Client: The target is an HTH cro/C1-type domain-containing protein from Bacteroidota.

Its sequence is: MKGRDQQYLKAFGKHLDELIKAKGMTPEEVAAIGNLETKQIYRVKNGEHSPTLATIISIAEGLHVHPKELFDFNFEAFK

The starting antibody Fv, numbered sequentially along each chain, is: VH: EVQLQQSGAELVRAGSSVKMSCKASGYTFTAYNMNWVKQRPGQGLEWIGYIYPKVDIAKYNEKFKGKTTLTVDKSSSTAYMQLRSLTSEDSAVYFCARQEHGDKDDLIDYWGQGTTLTVSS VL: DIQMTQTTSSLSASLGDRVTISCRASQDIDKFLNWYQQKPDGTVSLLIYYASKLHSGVPSRFSGSGSGTDYSLTISNLEQEDIATYFCQQIENSPYTFGGGTKLEIK

Predicted complex (target, then binder):
């Protein structure tokens, strides 16, 4: 995995973690509602794995947010 | 101390249903998954599924999805497993086991004593 | 489904021996592997989680190791109370499958 890709996954995971906390939820609750394994949430949240589009949609369902909100963070390469 | 007290042995007829219980004490019942595990005589262990009481959502091993229903009663800190359309293959000891949520410290740490089910024709 | 294999179904050893029980996964389980002890009376307890972490109250003569697909449980200085069947389980992905078990007997 290229260095920029890993930096983006860390930023995405950090944003995801902040969003979960802002919703007053736990990773376990998001996983249960979104029909995911809890480990999938931790891997994405920790920037360890690149989630599939299907996993992203499931996370959004678990959080009760539009999928676009998962991408709503600043990343230097995108200005 | 964490304890999981399971209901007593059952002898039931083939084709019927049975519902067994697992009463939890010594911890916050809603904060942990409750797993169910099957062990046939002289056989290994088979994971049936778990239920997360806080959100009342169960996850099943596909093998057991048509056979089992997992439920909870939060007020009594009790988990239930119902088995339907019983056959001799359902004769086994069934365990409940608590699962702590976590990343690398996700563990299934306390087990009930087991409930023996015998299915007769 | 991830298959878990314990190729040794039974094992005989003497008191004080060091024994190693192996467990293999059909795919990488990223150390999400637990070890359980089932006593002859049917009682099941957790020994090791996350491949190598000792559960609270478990004697230090028990240890776990491994990564990827290959894992092992080691019991040093074998004692009479260690007569049991030992199971591995992966919790990487549901269904959370178990190995077939290894029965340990003291000769």

Consultant: Every structure and binding change here is a computational prediction, with no measurement to confirm it.

Client: What happens with light-chain Ile91 to Leu?

Consultant: It is predicted to weaken binding, so the starting design remains the running best. Ile91, in CDR-L3, makes a backbone hydrogen bond to target Lys39, while the leucine design has no reliable placement. Leucine has the same backbone atoms, so isoleucine's branching may help position the loop.

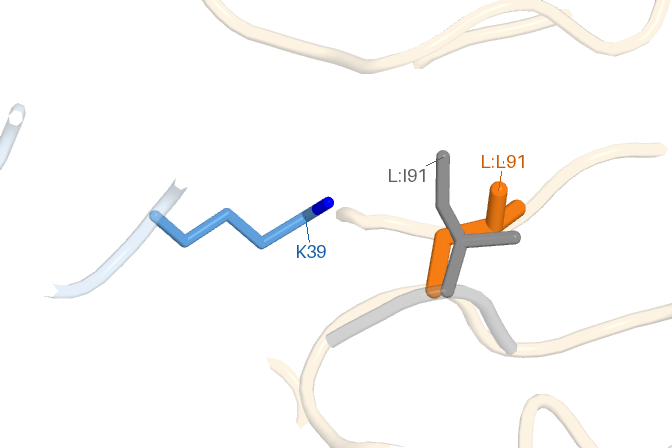
Light-chain Ile91 to Leu, overlaid on the earlier pose near target Lys39, with the old side chain gray, the new orange and the target blue. Here and below, any dashes link polar atoms that lie close in one sampled model; some don't hold up in repeat predictions, and the text doesn't count them.

Client: And light-chain Glu92 to Trp, next door?

Consultant: That is expected to hurt, and Glu92 stays. The glutamate forms a salt bridge with target Arg43, which a bulky, neutral tryptophan cannot make. That is a likely cause, though the new contacts are uncertain.

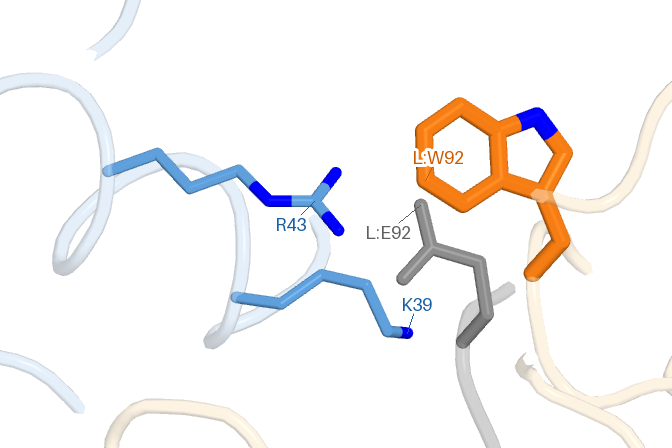
Light-chain Glu92 to Trp, with target Lys39 and Arg43.

Client: What about heavy-chain His101 to Gln?

Consultant: This design is predicted to improve binding and becomes the running best. In CDR-H3, histidine rests against target Glu28. Glutamine keeps that contact and adds a hydrogen bond to target Thr38, probably because its flexible amide reaches where the ring cannot. Heavy-chain Tyr52 also gains contact with target Ala32.

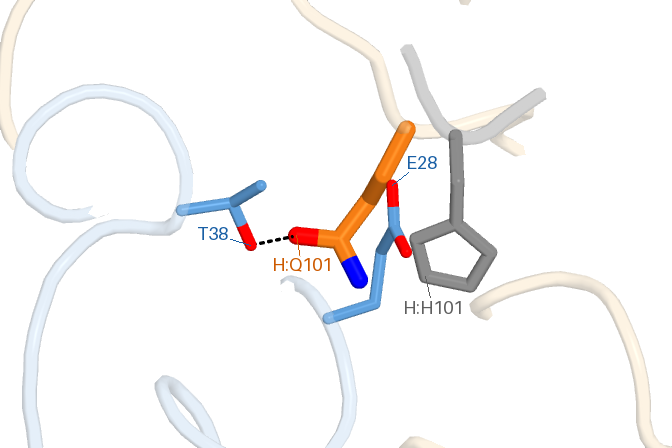
Heavy-chain His101 to Gln, with target Glu28 and Thr38.

Client: How does heavy-chain Lys59 to Asn fare?

Consultant: It is predicted to impair binding severely and is dropped. Lys59, in CDR-H2, pairs with the negative charge of target Glu37. With the shorter, neutral asparagine, no dependable binding arrangement emerges, suggesting that this salt bridge is an anchor.

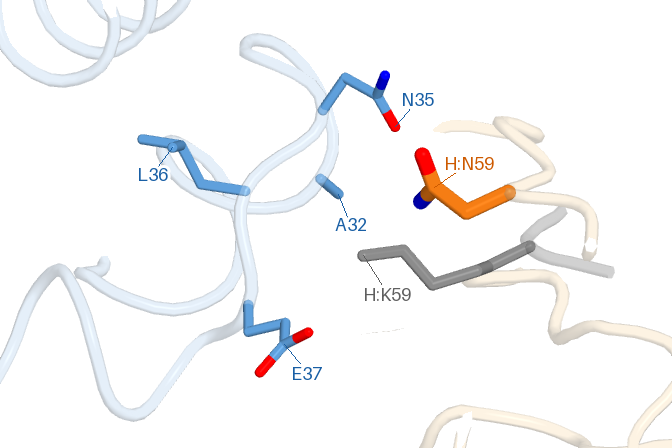
Heavy-chain Lys59 to Asn, with target Ala32, Asn35, Leu36 and Glu37.

Client: And heavy-chain Asp106 to Gln?

Consultant: The replacement is expected to hurt, so Asp106 remains. Its salt bridge from CDR-H3 to target Lys39 becomes a hydrogen bond. Backbone hydrogen bonds appear elsewhere, but heavy-chain Asp103 also ends up near the like charge of target Glu48. Lost attraction and added repulsion may both contribute.

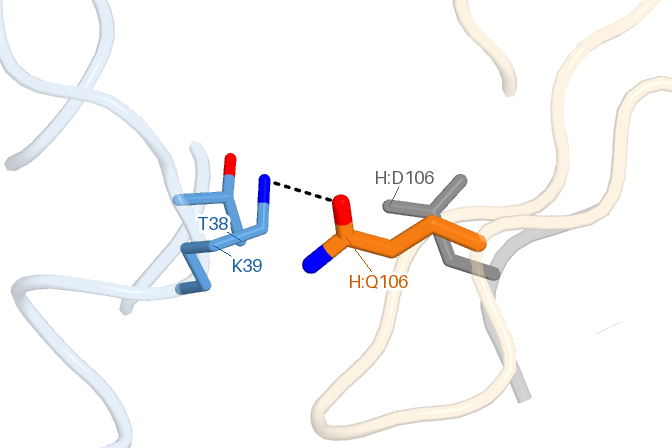
Heavy-chain Asp106 to Gln, with target Thr38 and Lys39.

Client: What does heavy-chain Gly102 to Tyr do?

Consultant: It is predicted to weaken binding greatly and is set aside. This CDR-H3 glycine only grazes target Glu28, Thr38 and Tyr42, and the tyrosine design cannot be placed with confidence. The loop may need glycine's small size or backbone freedom.

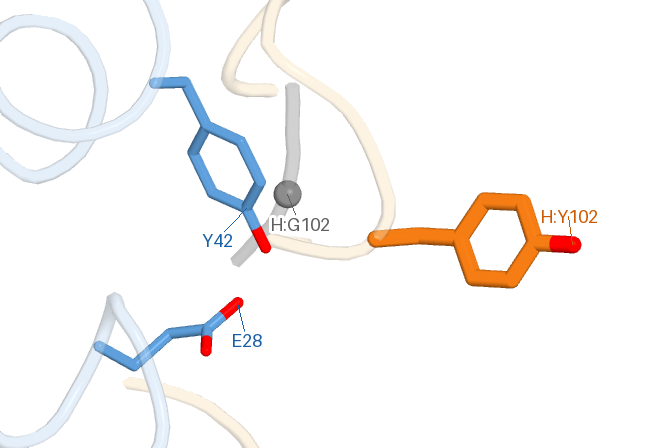
Heavy-chain Gly102 to Tyr, with target Glu28 and Tyr42.

Client: What about heavy-chain Tyr52 to Phe?

Consultant: This one is predicted to strengthen binding and joins Gln101 in the running best. The CDR-H2 tyrosine lies against target Glu28, Glu29 and Ala32, and phenylalanine keeps only the glutamate contacts. The ring seems sufficient without its hydroxyl, but the contacts do not explain the gain.

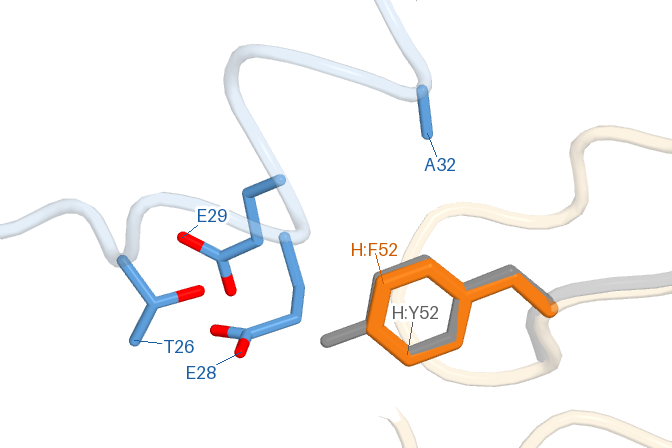
Heavy-chain Tyr52 to Phe, with target Thr26, Glu28, Glu29 and Ala32.

Client: And light-chain Asn93 to Asp?

Consultant: Predicted binding is about the same, so Asn93 stays in CDR-L3. Asparagine just brushes target Glu37, and aspartate puts a negative charge near that glutamate. Any repulsion appears to cost little.

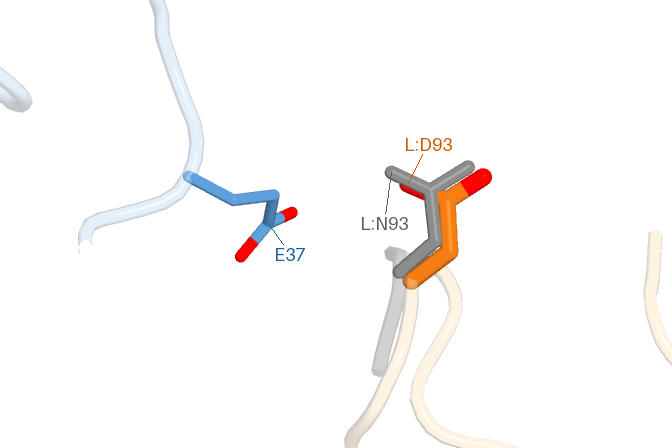
Light-chain Asn93 to Asp, with target Glu37.

Client: What comes of light-chain Ile29 to Val?

Consultant: It is expected to make little difference and is not kept. Neither residue holds a steady contact with the target from this CDR-L1 position, which may be why a smaller hydrophobic side chain is tolerated.

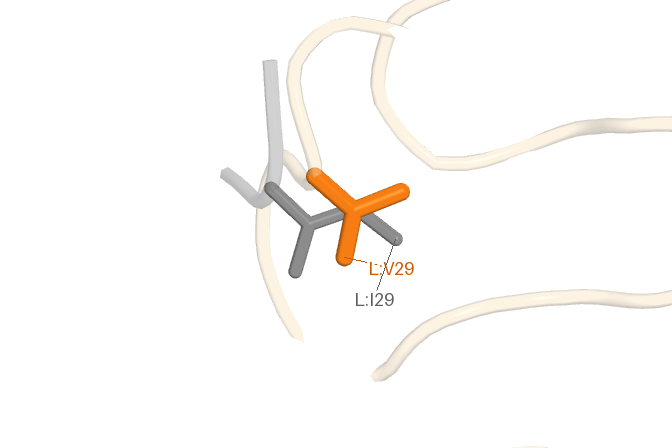
Light-chain Ile29 to Val, with no target residue close enough to draw.

Client: How does heavy-chain Asp106 to Gln fare with Phe52 in place?

Consultant: Again it is predicted to impair binding, and Asp106 is retained. The salt bridge to target Lys39 gives way to glancing contact with that residue and target Thr38. Heavy-chain Gln101 also loses its hydrogen bond to Thr38. New backbone bonds to target Glu28 and Lys39 apparently fail to compensate in either design, which argues for keeping the charge.

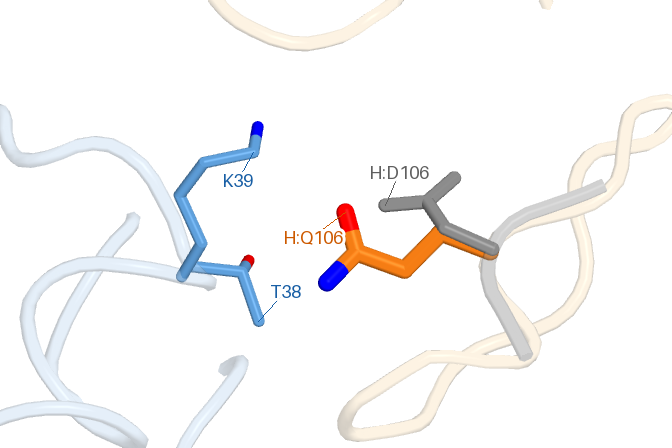
Heavy-chain Asp106 to Gln, with target Thr38 and Lys39.

Client: And light-chain Phe32 to Tyr?

Consultant: Binding is predicted to be essentially unchanged, so Phe32 stays. Either ring in CDR-L1 sits against target Lys39, plausibly along its hydrocarbon stretch, and the added hydroxyl gains no hydrogen bond to the target.

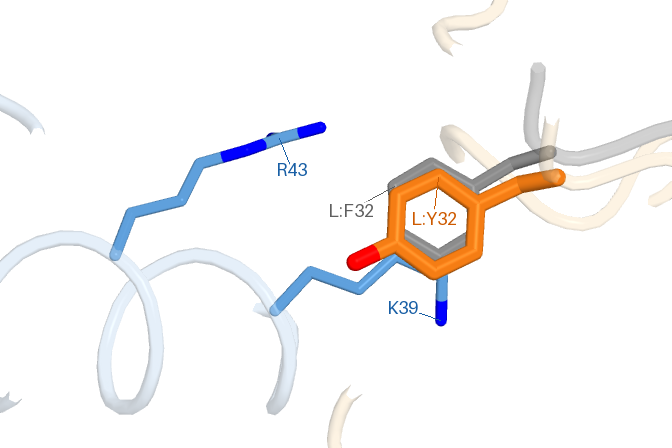
Light-chain Phe32 to Tyr, with target Lys39 and Arg43.

Client: What about heavy-chain Ala31 to Pro?

Consultant: It is expected to help and is carried forward with Phe52 and Gln101. Neither residue at this CDR-H1 position makes lasting contact with the target, but heavy-chain Phe52 now packs against target Ala32. Proline restricts the backbone, so it may act indirectly by steadying the neighboring loops.

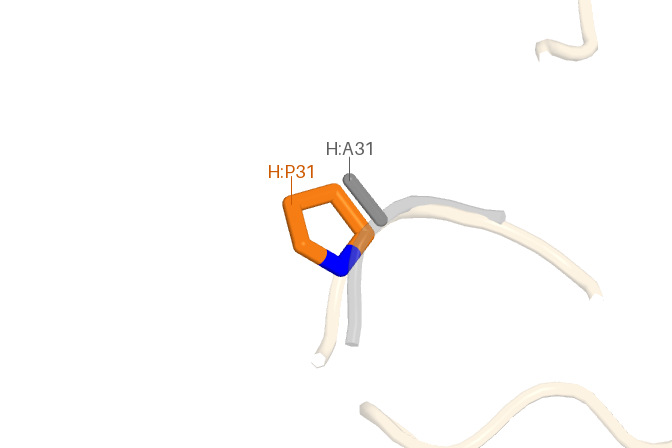
Heavy-chain Ala31 to Pro, with no target residue close enough to draw.

Client: What happens with heavy-chain Asp103 to Ile?

Consultant: This replacement is predicted to weaken binding sharply and is discarded. Asp103, in CDR-H3, leans on target Tyr42 and hydrogen bonds to target Asn46. Isoleucine keeps the packing but cannot make the bond. The polar contact seems important, since new packing between light-chain Tyr96 and target Glu37 does not rescue the design.

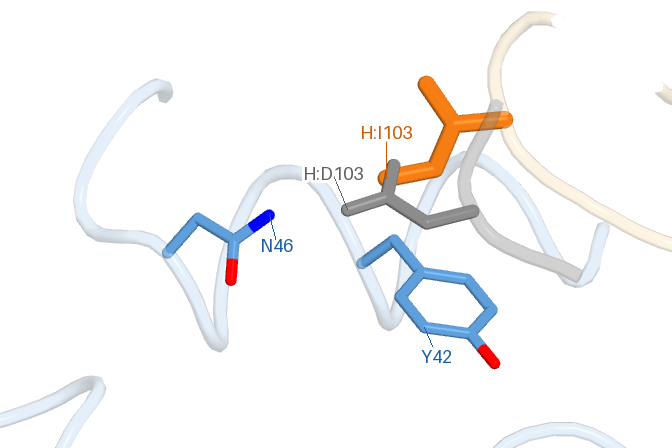
Heavy-chain Asp103 to Ile, with target Tyr42 and Asn46.

Client: And heavy-chain Lys104 to Arg?

Consultant: No appreciable change in binding is predicted, and the running best stands. Lysine scarcely reaches target Glu48 from CDR-H3, whereas arginine forms a salt bridge with it. The cost of shedding water and ordering a long side chain may cancel the benefit.

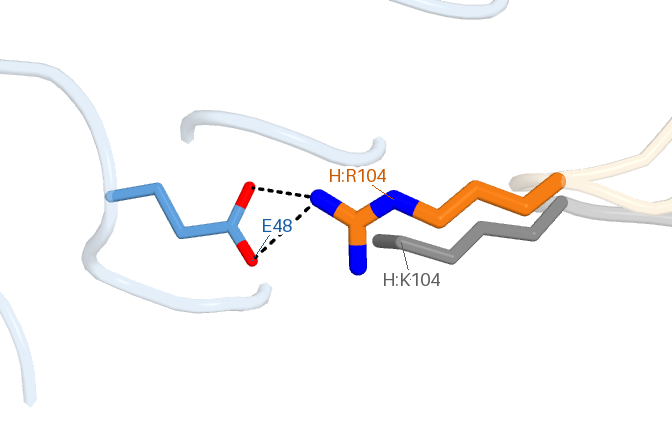
Heavy-chain Lys104 to Arg, with target Glu48.

Client: What does heavy-chain Gly102 to Tyr do now that Pro31 and Phe52 are present?

Consultant: It is expected to hurt here too, so glycine stays. Tyrosine only skims target Glu28 and Tyr42, as glycine does, and no longer touches target Thr38. Heavy-chain Gln101 loses its packing against Glu28, although heavy-chain Lys104 gains a salt bridge to target Glu48. The ring probably distorts the loop.

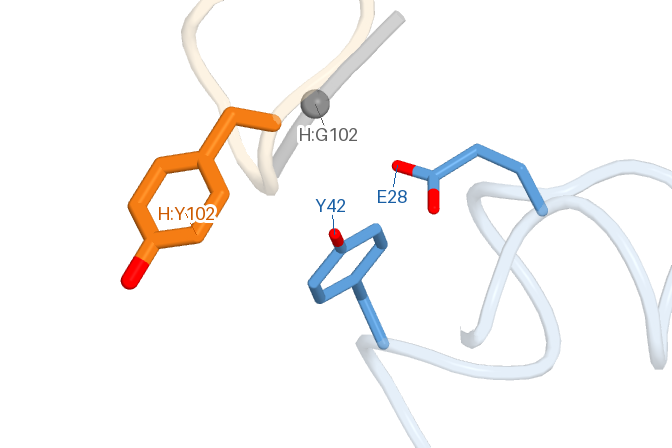
Heavy-chain Gly102 to Tyr, with target Glu28 and Tyr42.

Client: How about heavy-chain Gln101 to Tyr?

Consultant: That is predicted to impair binding greatly, and Gln101 remains. Glutamine contacts target Glu28 and hydrogen bonds to target Thr38, while the tyrosine design yields no trustworthy complex. Together with the histidine result, this suggests that a slim polar side chain fits better than a ring.

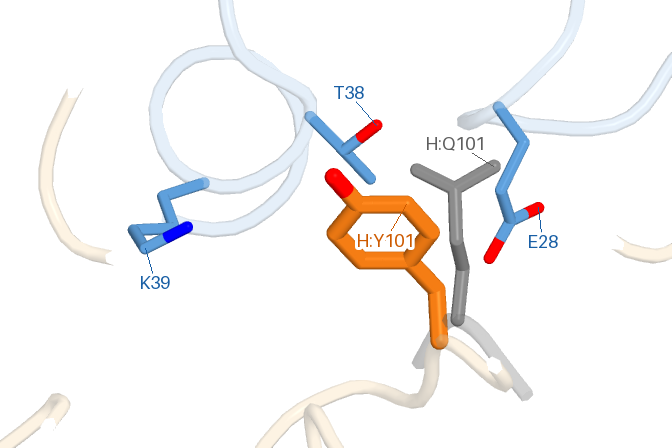
Heavy-chain Gln101 to Tyr, with target Glu28, Thr38 and Lys39.

Client: And light-chain Tyr96 to Met?

Consultant: It is expected to hurt badly and is not adopted. This CDR-L3 tyrosine hydrogen bonds to target Glu37 in the starting design but only lightly touches it in the running best. Methionine has no stable target contact. So small a contact loss does not explain so large an effect.

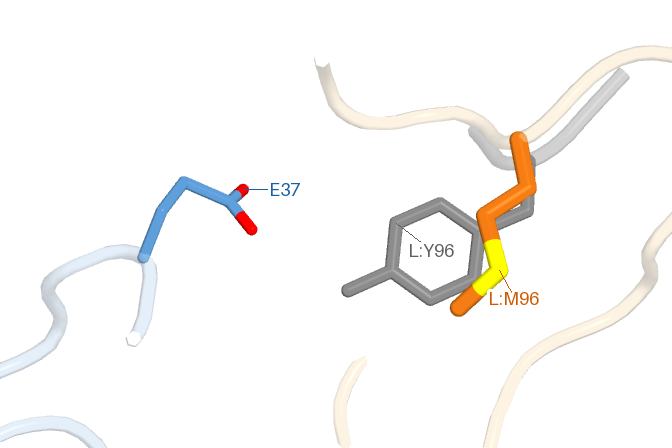
Light-chain Tyr96 to Met, with target Glu37.

Client: What about light-chain Tyr96 to Gly?

Consultant: Glycine is also predicted to weaken binding severely, so Tyr96 stays. The side chain that brushes target Glu37 is gone, and how the antibody sits becomes uncertain. Both replacements suggest that the ring supports the binding site's shape, perhaps where the two chains meet.

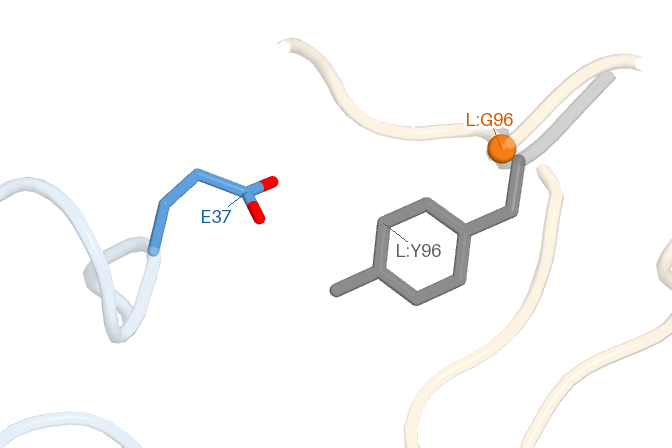
Light-chain Tyr96 to Gly, overlaid on the earlier pose near target Glu37.

Client: Which design is best overall?

Consultant: The one combining heavy-chain Ala31 to Pro, Tyr52 to Phe and His101 to Gln. It is predicted to bind far better than the start, with moderate confidence in its modelled interface.

Its sequence is: VH: EVQLQQSGAELVRAGSSVKMSCKASGYTFTPYNMNWVKQRPGQGLEWIGYIFPKVDIAKYNEKFKGKTTLTVDKSSSTAYMQLRSLTSEDSAVYFCARQEQGDKDDLIDYWGQGTTLTVSS VL: DIQMTQTTSSLSASLGDRVTISCRASQDIDKFLNWYQQKPDGTVSLLIYYASKLHSGVPSRFSGSGSGTDYSLTISNLEQEDIATYFCQQIENSPYTFGGGTKLEIK

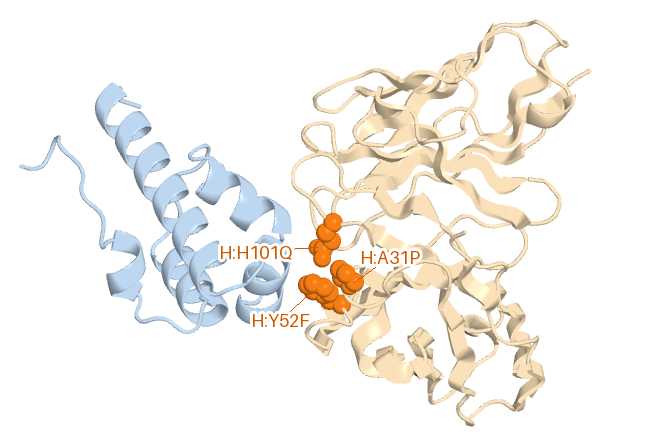
The whole final complex, with the target pale blue, the antibody pale orange and the side chains that differ from the start as orange spheres.

Client: What does this target want from a binder?

Consultant: The predictions favor matching its charges. Heavy-chain Lys54 and Lys59 meet target Glu29 and Glu37, heavy-chain Asp106 meets target Lys39, and light-chain Asp30 and Glu92 meet target Arg43. For packing, they favor heavy-chain Phe52 and Ile57 along the target helix bearing Glu28 to Ile33, and an aromatic ring at light-chain position 32 against target Lys39.

In heavy-chain CDR-H3, they favor polar Gln101 and Asp103 bonding to target Thr38 and Asn46, with glycine between them. Heavy-chain Pro31 and light-chain Ile91 and Tyr96 are also preferred, possibly for shaping the loops.

They disfavor neutral replacements at heavy-chain positions 59, 103 and 106 or light-chain position 92, bulky rings at heavy-chain positions 101 and 102, and removing the ring of light-chain Tyr96.